# Mutating a minibinder against a YbaK domain protein

The target is the YbaK/aminoacyl-tRNA ligase-associated domain-containing protein from Paeniclostridium sordellii.

Target sequence: MTFNIVKTYFENIGLEDRIKSFEGSCATVEEAAKTIGVIPSRIAKTLTLRKDSNCIMLVMAGNAGIDNKKFKNYFNMKARMLSADEVQQMTGQTVGGVCPFAIPENVDVYVDKSIQQYETLFPACGSPYHVVELSPDEIFQYGKAKEWVDVCKEK

Starting binder: DEDIDDLIEDVKALYERYKGKSPESALDGLLDFISMLDDTELKYFLRFLDAAKTGKPSGDKEIDEIIKFFVEILEEHPDEFEKELEQN

In silico complex, binder last:
Amino acid sequence: MTFNIVKTYFENIGLEDRIKSFEGSCATVEEAAKTIGVIPSRIAKTLTLRKDSNCIMLVMAGNAGIDNKKFKNYFNMKARMLSADEVQQMTGQTVGGVCPFAIPENVDVYVDKSIQQYETLFPACGSPYHVVELSPDEIFQYGKAKEWVDVCKEK
Amino acid sequence: DEDIDDLIEDVKALYERYKGKSPESALDGLLDFISMLDDTELKYFLRFLDAAKTGKPSGDKEIDEIIKFFVEILEEHPDEFEKELEQN
């Protein structure tokens, strides 16, 4: 269901050819890297993090993790992930296909500088069997990101 | 207390997210989770892991099984776990 919304979003901007479909799972960074045949750092993962009664999305390279100190300094809160049920309730998406594209307007999106090291990356696009190949700037633009942030560390 | 209750709920949510996935995917998700813990939460989480390693049940069968799942993953990847503890 969510994939059809995201697919239509990319069709409307002429980028549906960037969507890649697989029989194998892309639901996690490791599974996507194996299925697509790229190194894990080129998988752009999207975390859904609790904020007040809602959430934000943070997009980062697959080999990145949150740096608590940097995160606290920028967001003035600690990072805490939503449960799978909360992700569905707040974003309409299902874990394994979470992406910043075609999401509710009240969910703020941030993109971490960790994705800038590659010409293109592979964020999910609403399904565990689909990714979309985009540049860092395209992820920022089409994810309607609020700001670039520097809140991650290499794992 | 409220901090430990939230930690328990987050650990359960993490398990539900990664049970049935590859060990590598579960490790990646676990390290992301650990990276987000504050000092107090990390202290409790490490106590949960130690209790599971020493065979001391917490009194909650569901939690005991969940922590055992994570212990097995971390014991297969001690260098990654230690690196994350040093960076946290």
């Amino acid at each position: 269901m969510t994939f059809n919304i995201v697919k239509t979003y990319f069709e409307n901007i002429g980028l549906e050819d960037r969507i890649k479909s697989f029989e194998g799972s892309c639901a996690t960074v490791e599974e996507a890297a194996k299925t697509i045949g790229v190194i894990p750092s080129r998988i752009a993962k999207t975390l859904t993090l609790r904020k007040d009664s809602n959430c934000i999305m943070l997009v980062m390279a697959g080999n990145a993790g949150i740096d608590n100190k940097k995160f606290k300094n920028y967001f003035n809160m600690k990072a805490r992930m939503l449960s799978a049920d909360e992700v569905q309730q707040m974003t309409g998406q299902t874990v394994g296909g979470v992406c910043p594209f075609a999401i509710p307007e009240n969910v703020d999106v941030y993109v971490d500088k960790s994705i800038q090291q590659y010409e293109t990356l592979f964020p999910a696009c609403g399904s565990p069997y689909h990714v979309v190949e985009l540049s860092p700037d395209e992820i920022f633009q089409y994810g309607k990101a609020k700001e670039w942030v520097d809140v991650c560390k290499e794992k | 207390d409220e901090d430990i209750d939230d930690l328990i709920e987050d650990v359960k949510a993490l398990y539900e997210r990664y049970k049935g996935k590859s060990p590598e995917s579960a490790l990646d998700g676990l390290l992301d989770f650990i990276s987000m813990l504050d000092d107090t939460e990390l202290k409790y989480f490490l106590r949960f892991l130690d209790a599971a390693k020493t065979g001391k049940p917490s009194g909650d069968k569901e939690i005991d099984e969940i922590i055992k799942f994570f212990v097995e993953i971390l014991e297969e990847h001690p260098d990654e776990f230690e690196k994350e503890l040093e960076q946290n």

All structures and binding effects described here were computed, not measured in a laboratory.

## The acidic residues of helices 1 and 2

With D6S, D32E, D38L and E41S, the binder's hold on the target was predicted to loosen greatly relative to the parent, the best design so far and initially the starting binder. No reliable pose emerged. In the parent, D6, D32 and E41 formed salt bridges with target R80, K45/K155 and K78, respectively, while D38 lay against K78. Removing three acids probably cost charge pairing.

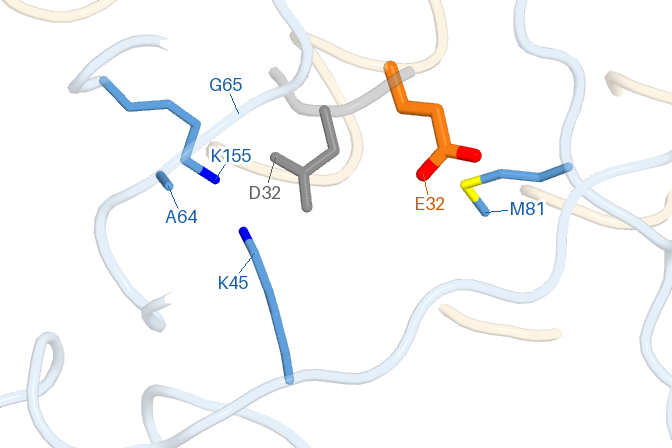
D32E overlaid on the parent's pose near target K45 and K155, with the old side chain gray, the new one orange and target residues blue. Here and below, any dashes link polar atoms that lie close in one sampled model; the description keeps to bonds found in a majority of the models.

The predicted affinity conferred by D10N, S22A, D28E and D38H trailed the parent's by far, again without a dependable pose. Binder D10 had paired with target R80, and D28 with K155. Asparagine drops the charge and glutamate shifts it outward, so either pairing may have suffered.

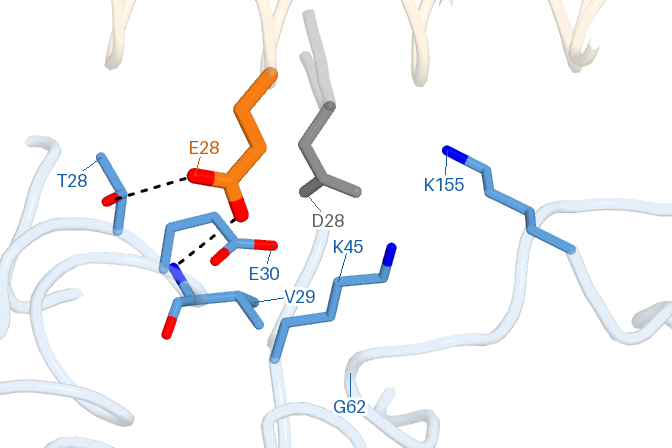
D28E near target E30, K45 and K155.

## The end of helix 2 and helix 5

E24Y with S35D was likely detrimental to binding. Where serine had only grazed the target, binder D35 gained a salt bridge to K155 and a backbone hydrogen bond to N68. However, Y24 lost the contact with target E30, and binder S25 and D28 lost hydrogen bonds to T28 and K155. The losses apparently outweighed the gains.

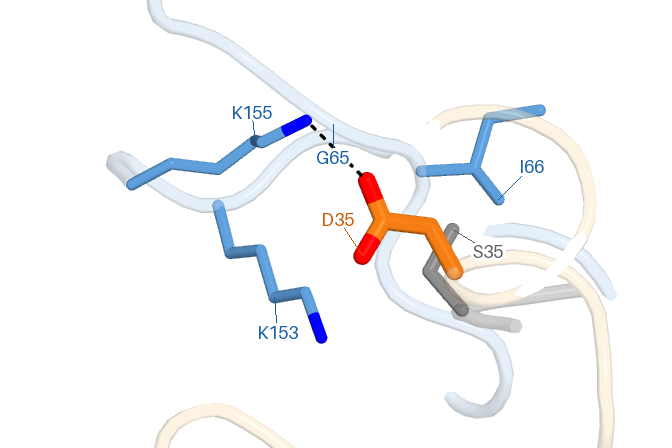
S35D near target I66, K153 and K155.

Given L37Y, E84W and Q87F, predicted binding dropped sharply, and the complex could not be modelled with confidence. Binder L37 had made a backbone hydrogen bond to target N68, while E84 and Q87 in helix 5 had met K153. Aromatic rings cannot replace a salt bridge to that lysine, which may be part of the reason.

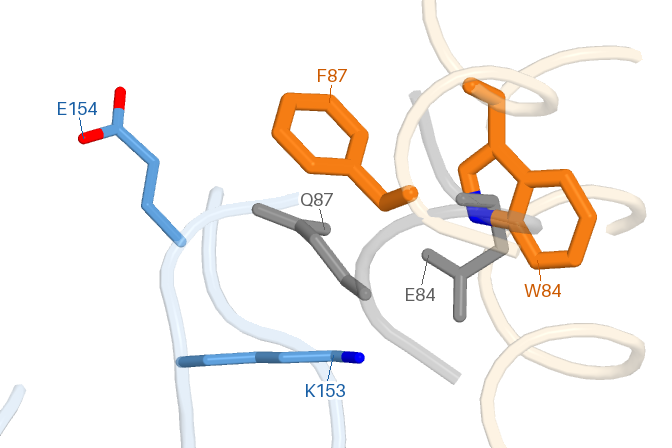
Q87F and E84W near target K153 and E154.

With S35A and E82R, the binder's hold was expected to tighten, and this design became the parent. The backbones of binder A35 and M36 now hydrogen-bonded to target N68, and binder E9 paired with R80, although D28 approached the like-charged E30. Alanine favors helices and may have steadied the end of helix 2. R82 made no lasting contact, but its contribution could not be separated.

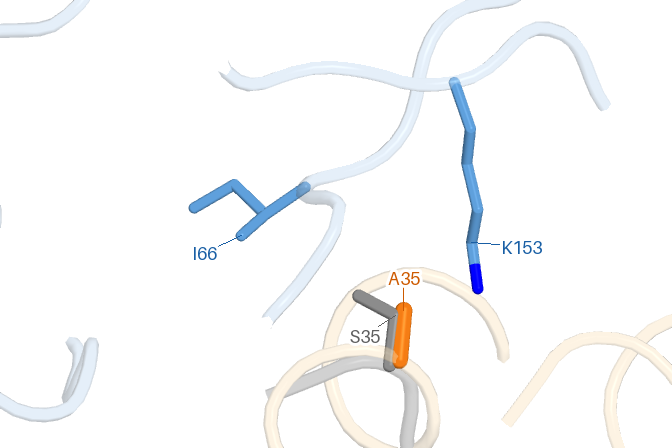
S35A near target I66 and K153.

## Helix 1 and the start of helix 2

The computed affinity of a design carrying E9W, L37Q, K83Y and N88D fell far short of the parent's. Binder W9 rested on target S83 instead of pairing with R80. Y83 lost the hydrogen bond to target K155, and binder E84 lost its bridge to K153. New contacts, including Q37 with target K78, seemingly could not offset weakening both patches.

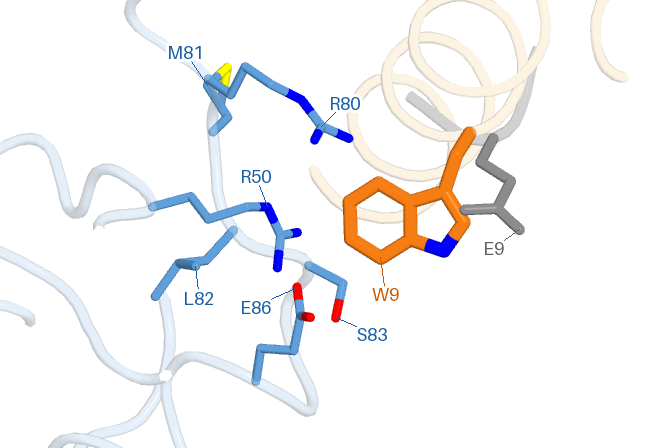
E9W near target R80, S83 and E86.

R17Q together with E84F was predicted to be harmful to binding. Binder Q17 stayed against target V95 but lost arginine's hydrogen bond to the L82 backbone. F84 gave up the salt bridge to target K153, and a new hydrogen bond there from binder N88 was probably a poor substitute.

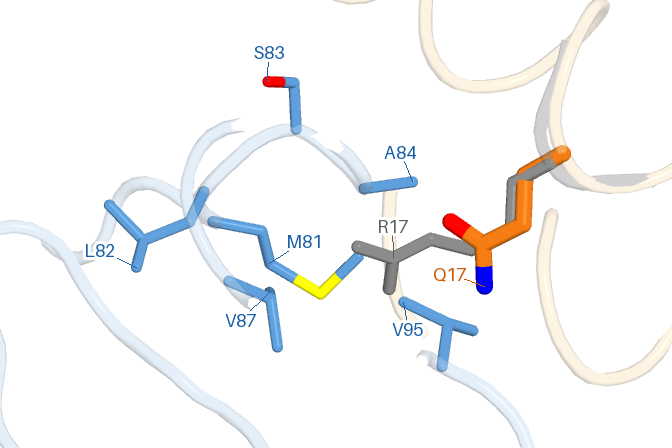
R17Q near target L82, A84 and V95.

Modelled binding fell with R17L and S22P. Binder L17 fitted against the nonpolar target residues A84 and V95, but a leucine side chain cannot hydrogen-bond to L82. Binder S25 also lost its hydrogen bond to target T28, perhaps because proline reshaped the preceding loop.

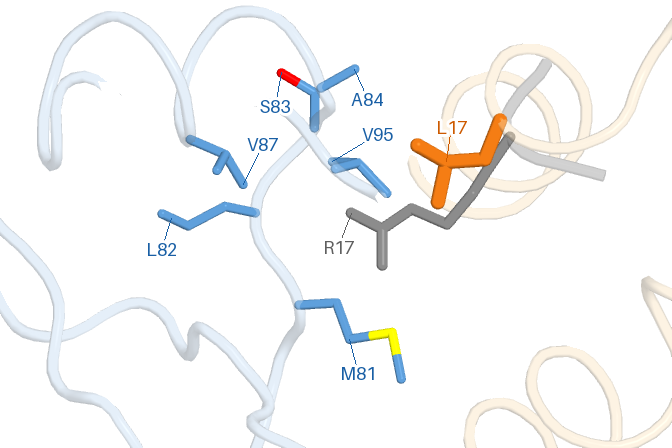
R17L near target L82, A84 and V95.

D10Y, E24K, S25A and A35G were predicted to loosen the binder's hold considerably. Binder K24 gained a salt bridge with target E30, but A25 lacked the hydroxyl to bond with T28. Y10 still touched target R80 without pairing with it, and binder D6 and E9 lost their bridges there too. Although binder E41 reached R80 instead, dismantling the acidic cluster was a plausible cost.

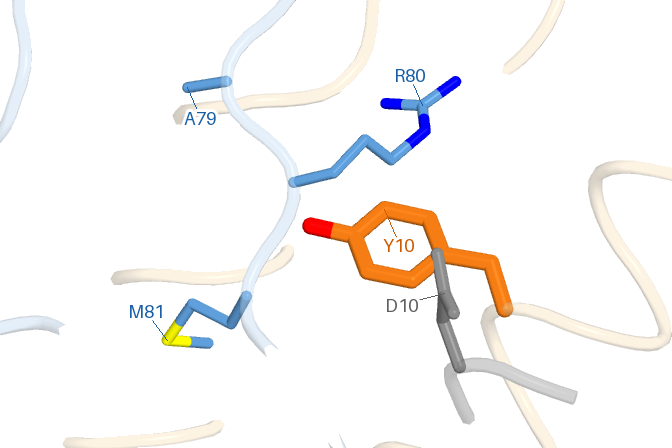
D10Y near target A79, R80 and M81.

## Helix 2 and its flanking loops

The affinity expected from S25Y, D38A and E84S trailed the parent's. Binder Y25 lay on target A27 and T28 but lost serine's hydrogen bond, A38 scarcely reached K78, and S84 no longer engaged K153. The added aromatic surface did not appear to repay the lost polar contacts.

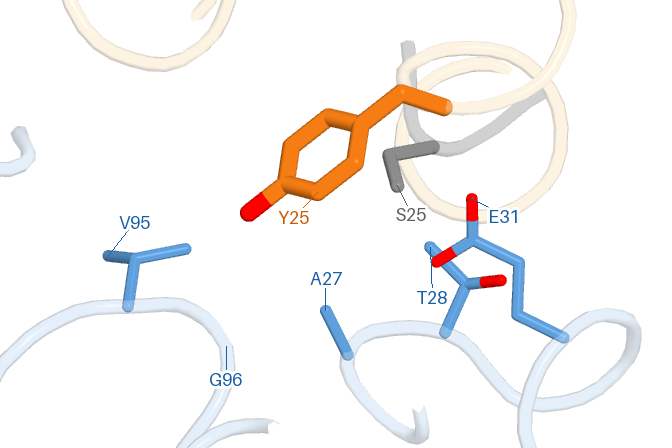
S25Y near target A27 and T28, with the parent overlaid on the new pose.

K21L, L31A and M36I were likely very detrimental to binding. Binder M36 had reached across target L49, I66, A79 and M81, whereas the shorter, branched isoleucine met only I66 and A79, suggesting a poorly filled hydrophobic patch. Binder L21 also lost the contact with target T28, and A31 may have weakened the binder's own packing.

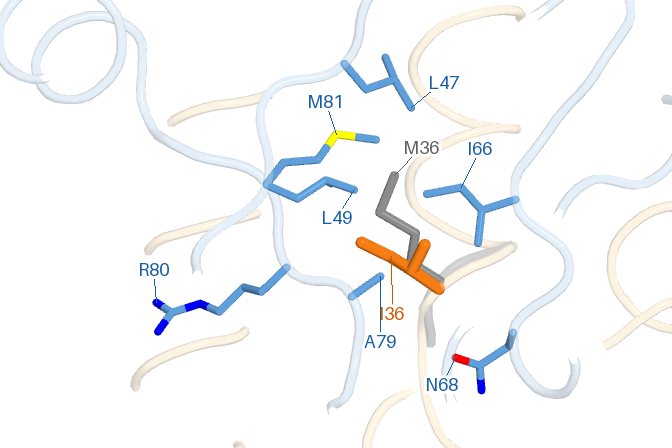
M36I near target L49, I66, A79 and M81.

Given R17I, K21Q, D28I and D38T, computed binding dropped steeply and no trustworthy pose remained. Isoleucine could reproduce neither binder R17's hydrogen bond to target L82 nor D28's salt bridge to K155, though no single mutation could be blamed.

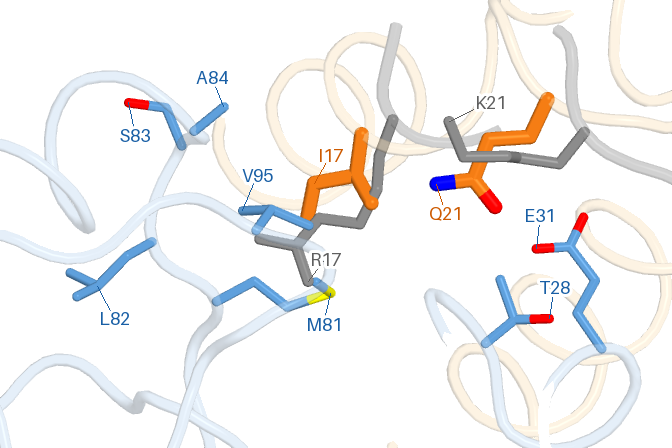
R17I and K21Q near target T28, L82 and V95.

With S25D, L37G and E84G, the predicted hold loosened greatly, leaving the pose uncertain. Aspartate replaced the binder's partner for target T28 with a charge near E30 and E31, inviting repulsion. The glycines removed the acid facing target K153 and probably made the binder more flexible.

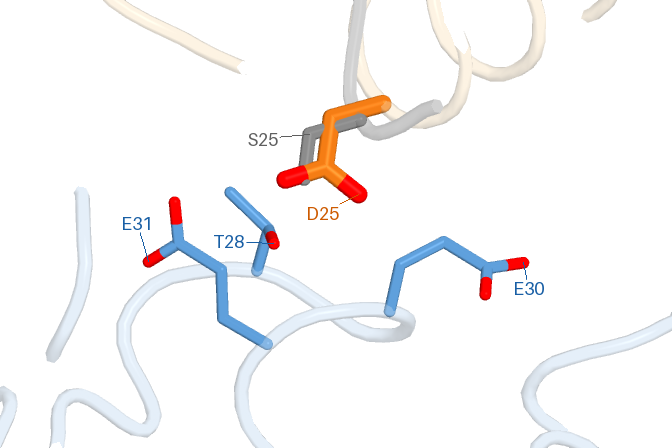
S25D overlaid on the parent's pose near target T28, E30 and E31.

## The surface around target M81 and the neighboring lysines

The predicted affinity conferred by L7M, E16S, R17Q and L37Q exceeded the parent's, so all four were carried forward. Binder S16 hydrogen-bonded to the backbone of target A84, which glutamate had not steadily touched. Q17 kept the bond to target L82 and lay against A84 and V95, while binder A13 and L14 settled onto M81. M7 stayed off the interface and Q37 only brushed target N68. Helix 1 seemed to sit more snugly.

R17Q and L37Q had each appeared in a design with weaker predicted binding, which shows why a group's outcome cannot be assigned to each member.

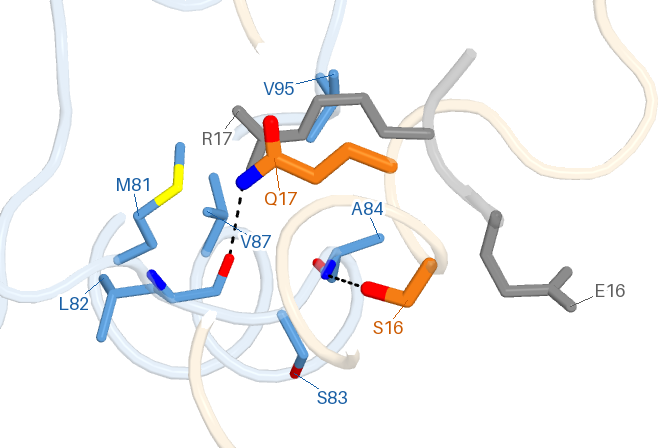
R17Q and E16S near target L82, A84 and V95.

D6Q with D32F was predicted to be strongly detrimental to binding. Binder F32 touched a broad surface, including target L47, M60 and A64, but gave up the salt bridges to K45 and K155. Q6 likewise lost its bridge to target R80. Greater contact area apparently did not compensate for leaving basic residues with fewer acidic partners.

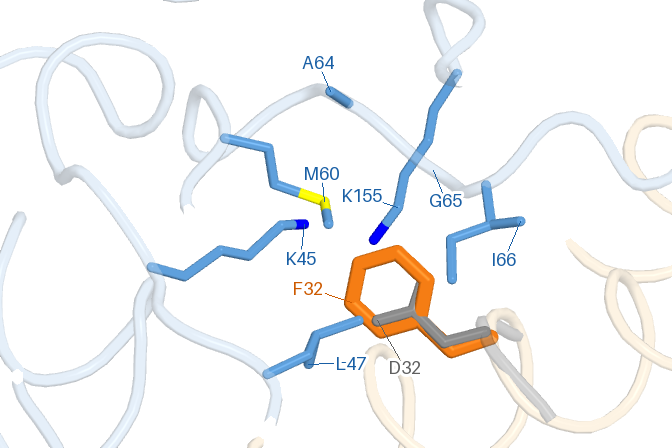
D32F near target K45, L47, M60, A64 and K155.

With E9Y, K83D and Q87R, modelled binding declined. Binder Y9 traded the salt bridge with target R80 for a hydrogen bond to E86. D83 lost lysine's hydrogen bond to the target K155 backbone, which a carboxylate cannot donate. R87 largely withdrew from target K153, possibly repelled by its charge.

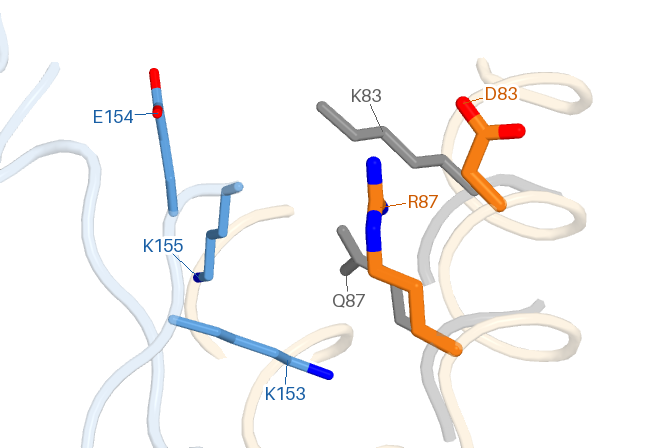
Q87R and K83D near target K153, E154 and K155.

D6G, D10P, A13L and E84T were expected to loosen the hold severely, and no convincing pose was found. The design removed acids facing target R80 and K153. Glycine and proline could also destabilize helix 1, and leucine may have crowded the spot where binder A13 met target M81, L82 and S83.

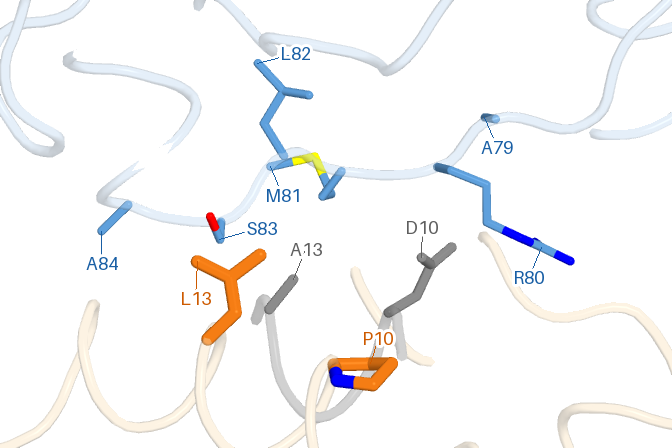
A13L and D10P near target R80, M81 and S83.

The computed affinity with A26V, F33L and H77Y surpassed the parent's, and these mutations were kept. Binder L33 lay on target M81, as phenylalanine had, while V26 and Y77 made no persistent target contact. Elsewhere, binder M36 regained target L49, K21 regained T28 and D6 paired with K78, though D28 lost a bridge to K45. Repacking within the binder may have helped, but the mutated residues' own contacts did not explain the gain.

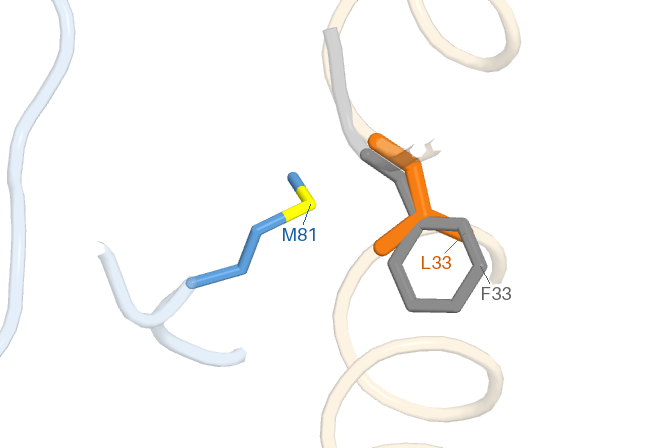
F33L beside target M81.

## What the target wants from a binder

That last design was the best overall, with a confidently modelled interface and predicted binding far better than at the start. It carried L7M, E16S, R17Q, A26V, F33L, S35A, L37Q, H77Y and E82R.

Final binder: DEDIDDMIEDVKALYSQYKGKSPESVLDGLLDLIAMQDDTELKYFLRFLDAAKTGKPSGDKEIDEIIKFFVEILEEYPDEFRKELEQN

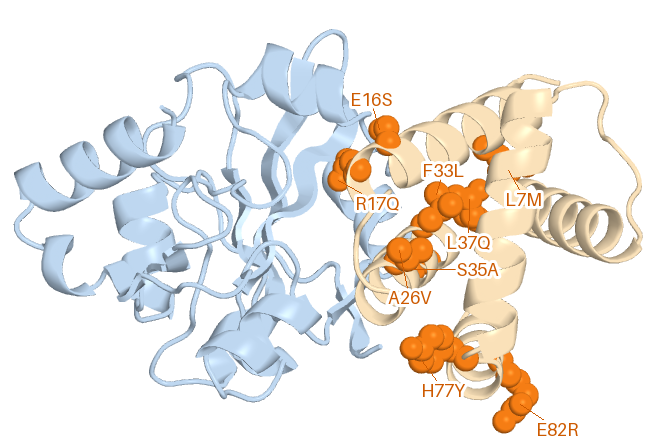
The final complex, with the target pale blue, the binder pale orange and the side chains changed from the start as orange spheres.

The predictions favor acids facing the target's basic residues: binder D6, E9 and D10 at R80, E41 at K78, D28 and D32 at K155, D32 also at K45, and E84 at K153. Between these charged patches they favor nonpolar side chains, with a long, flexible M36 across target L49, I66, A79 and M81, and A13, L14 and L33 on M81.

Hydrogen bonds complete the modelled interface. Binder S16, Q17, K83 and Q87 reach the target backbone at A84, L82, K155 and E154, respectively, while S25 bonds to T28 and the backbone of Q37 to N68.

The predictions disfavor replacing the paired acids with neutral or aromatic residues, shortening M36, giving up hydrogen bonds for bulk, and placing glycine or proline in the contacting helices. Because every design combined mutations, these preferences are inferred from recurring patterns and contacts, and none was isolated at a single position.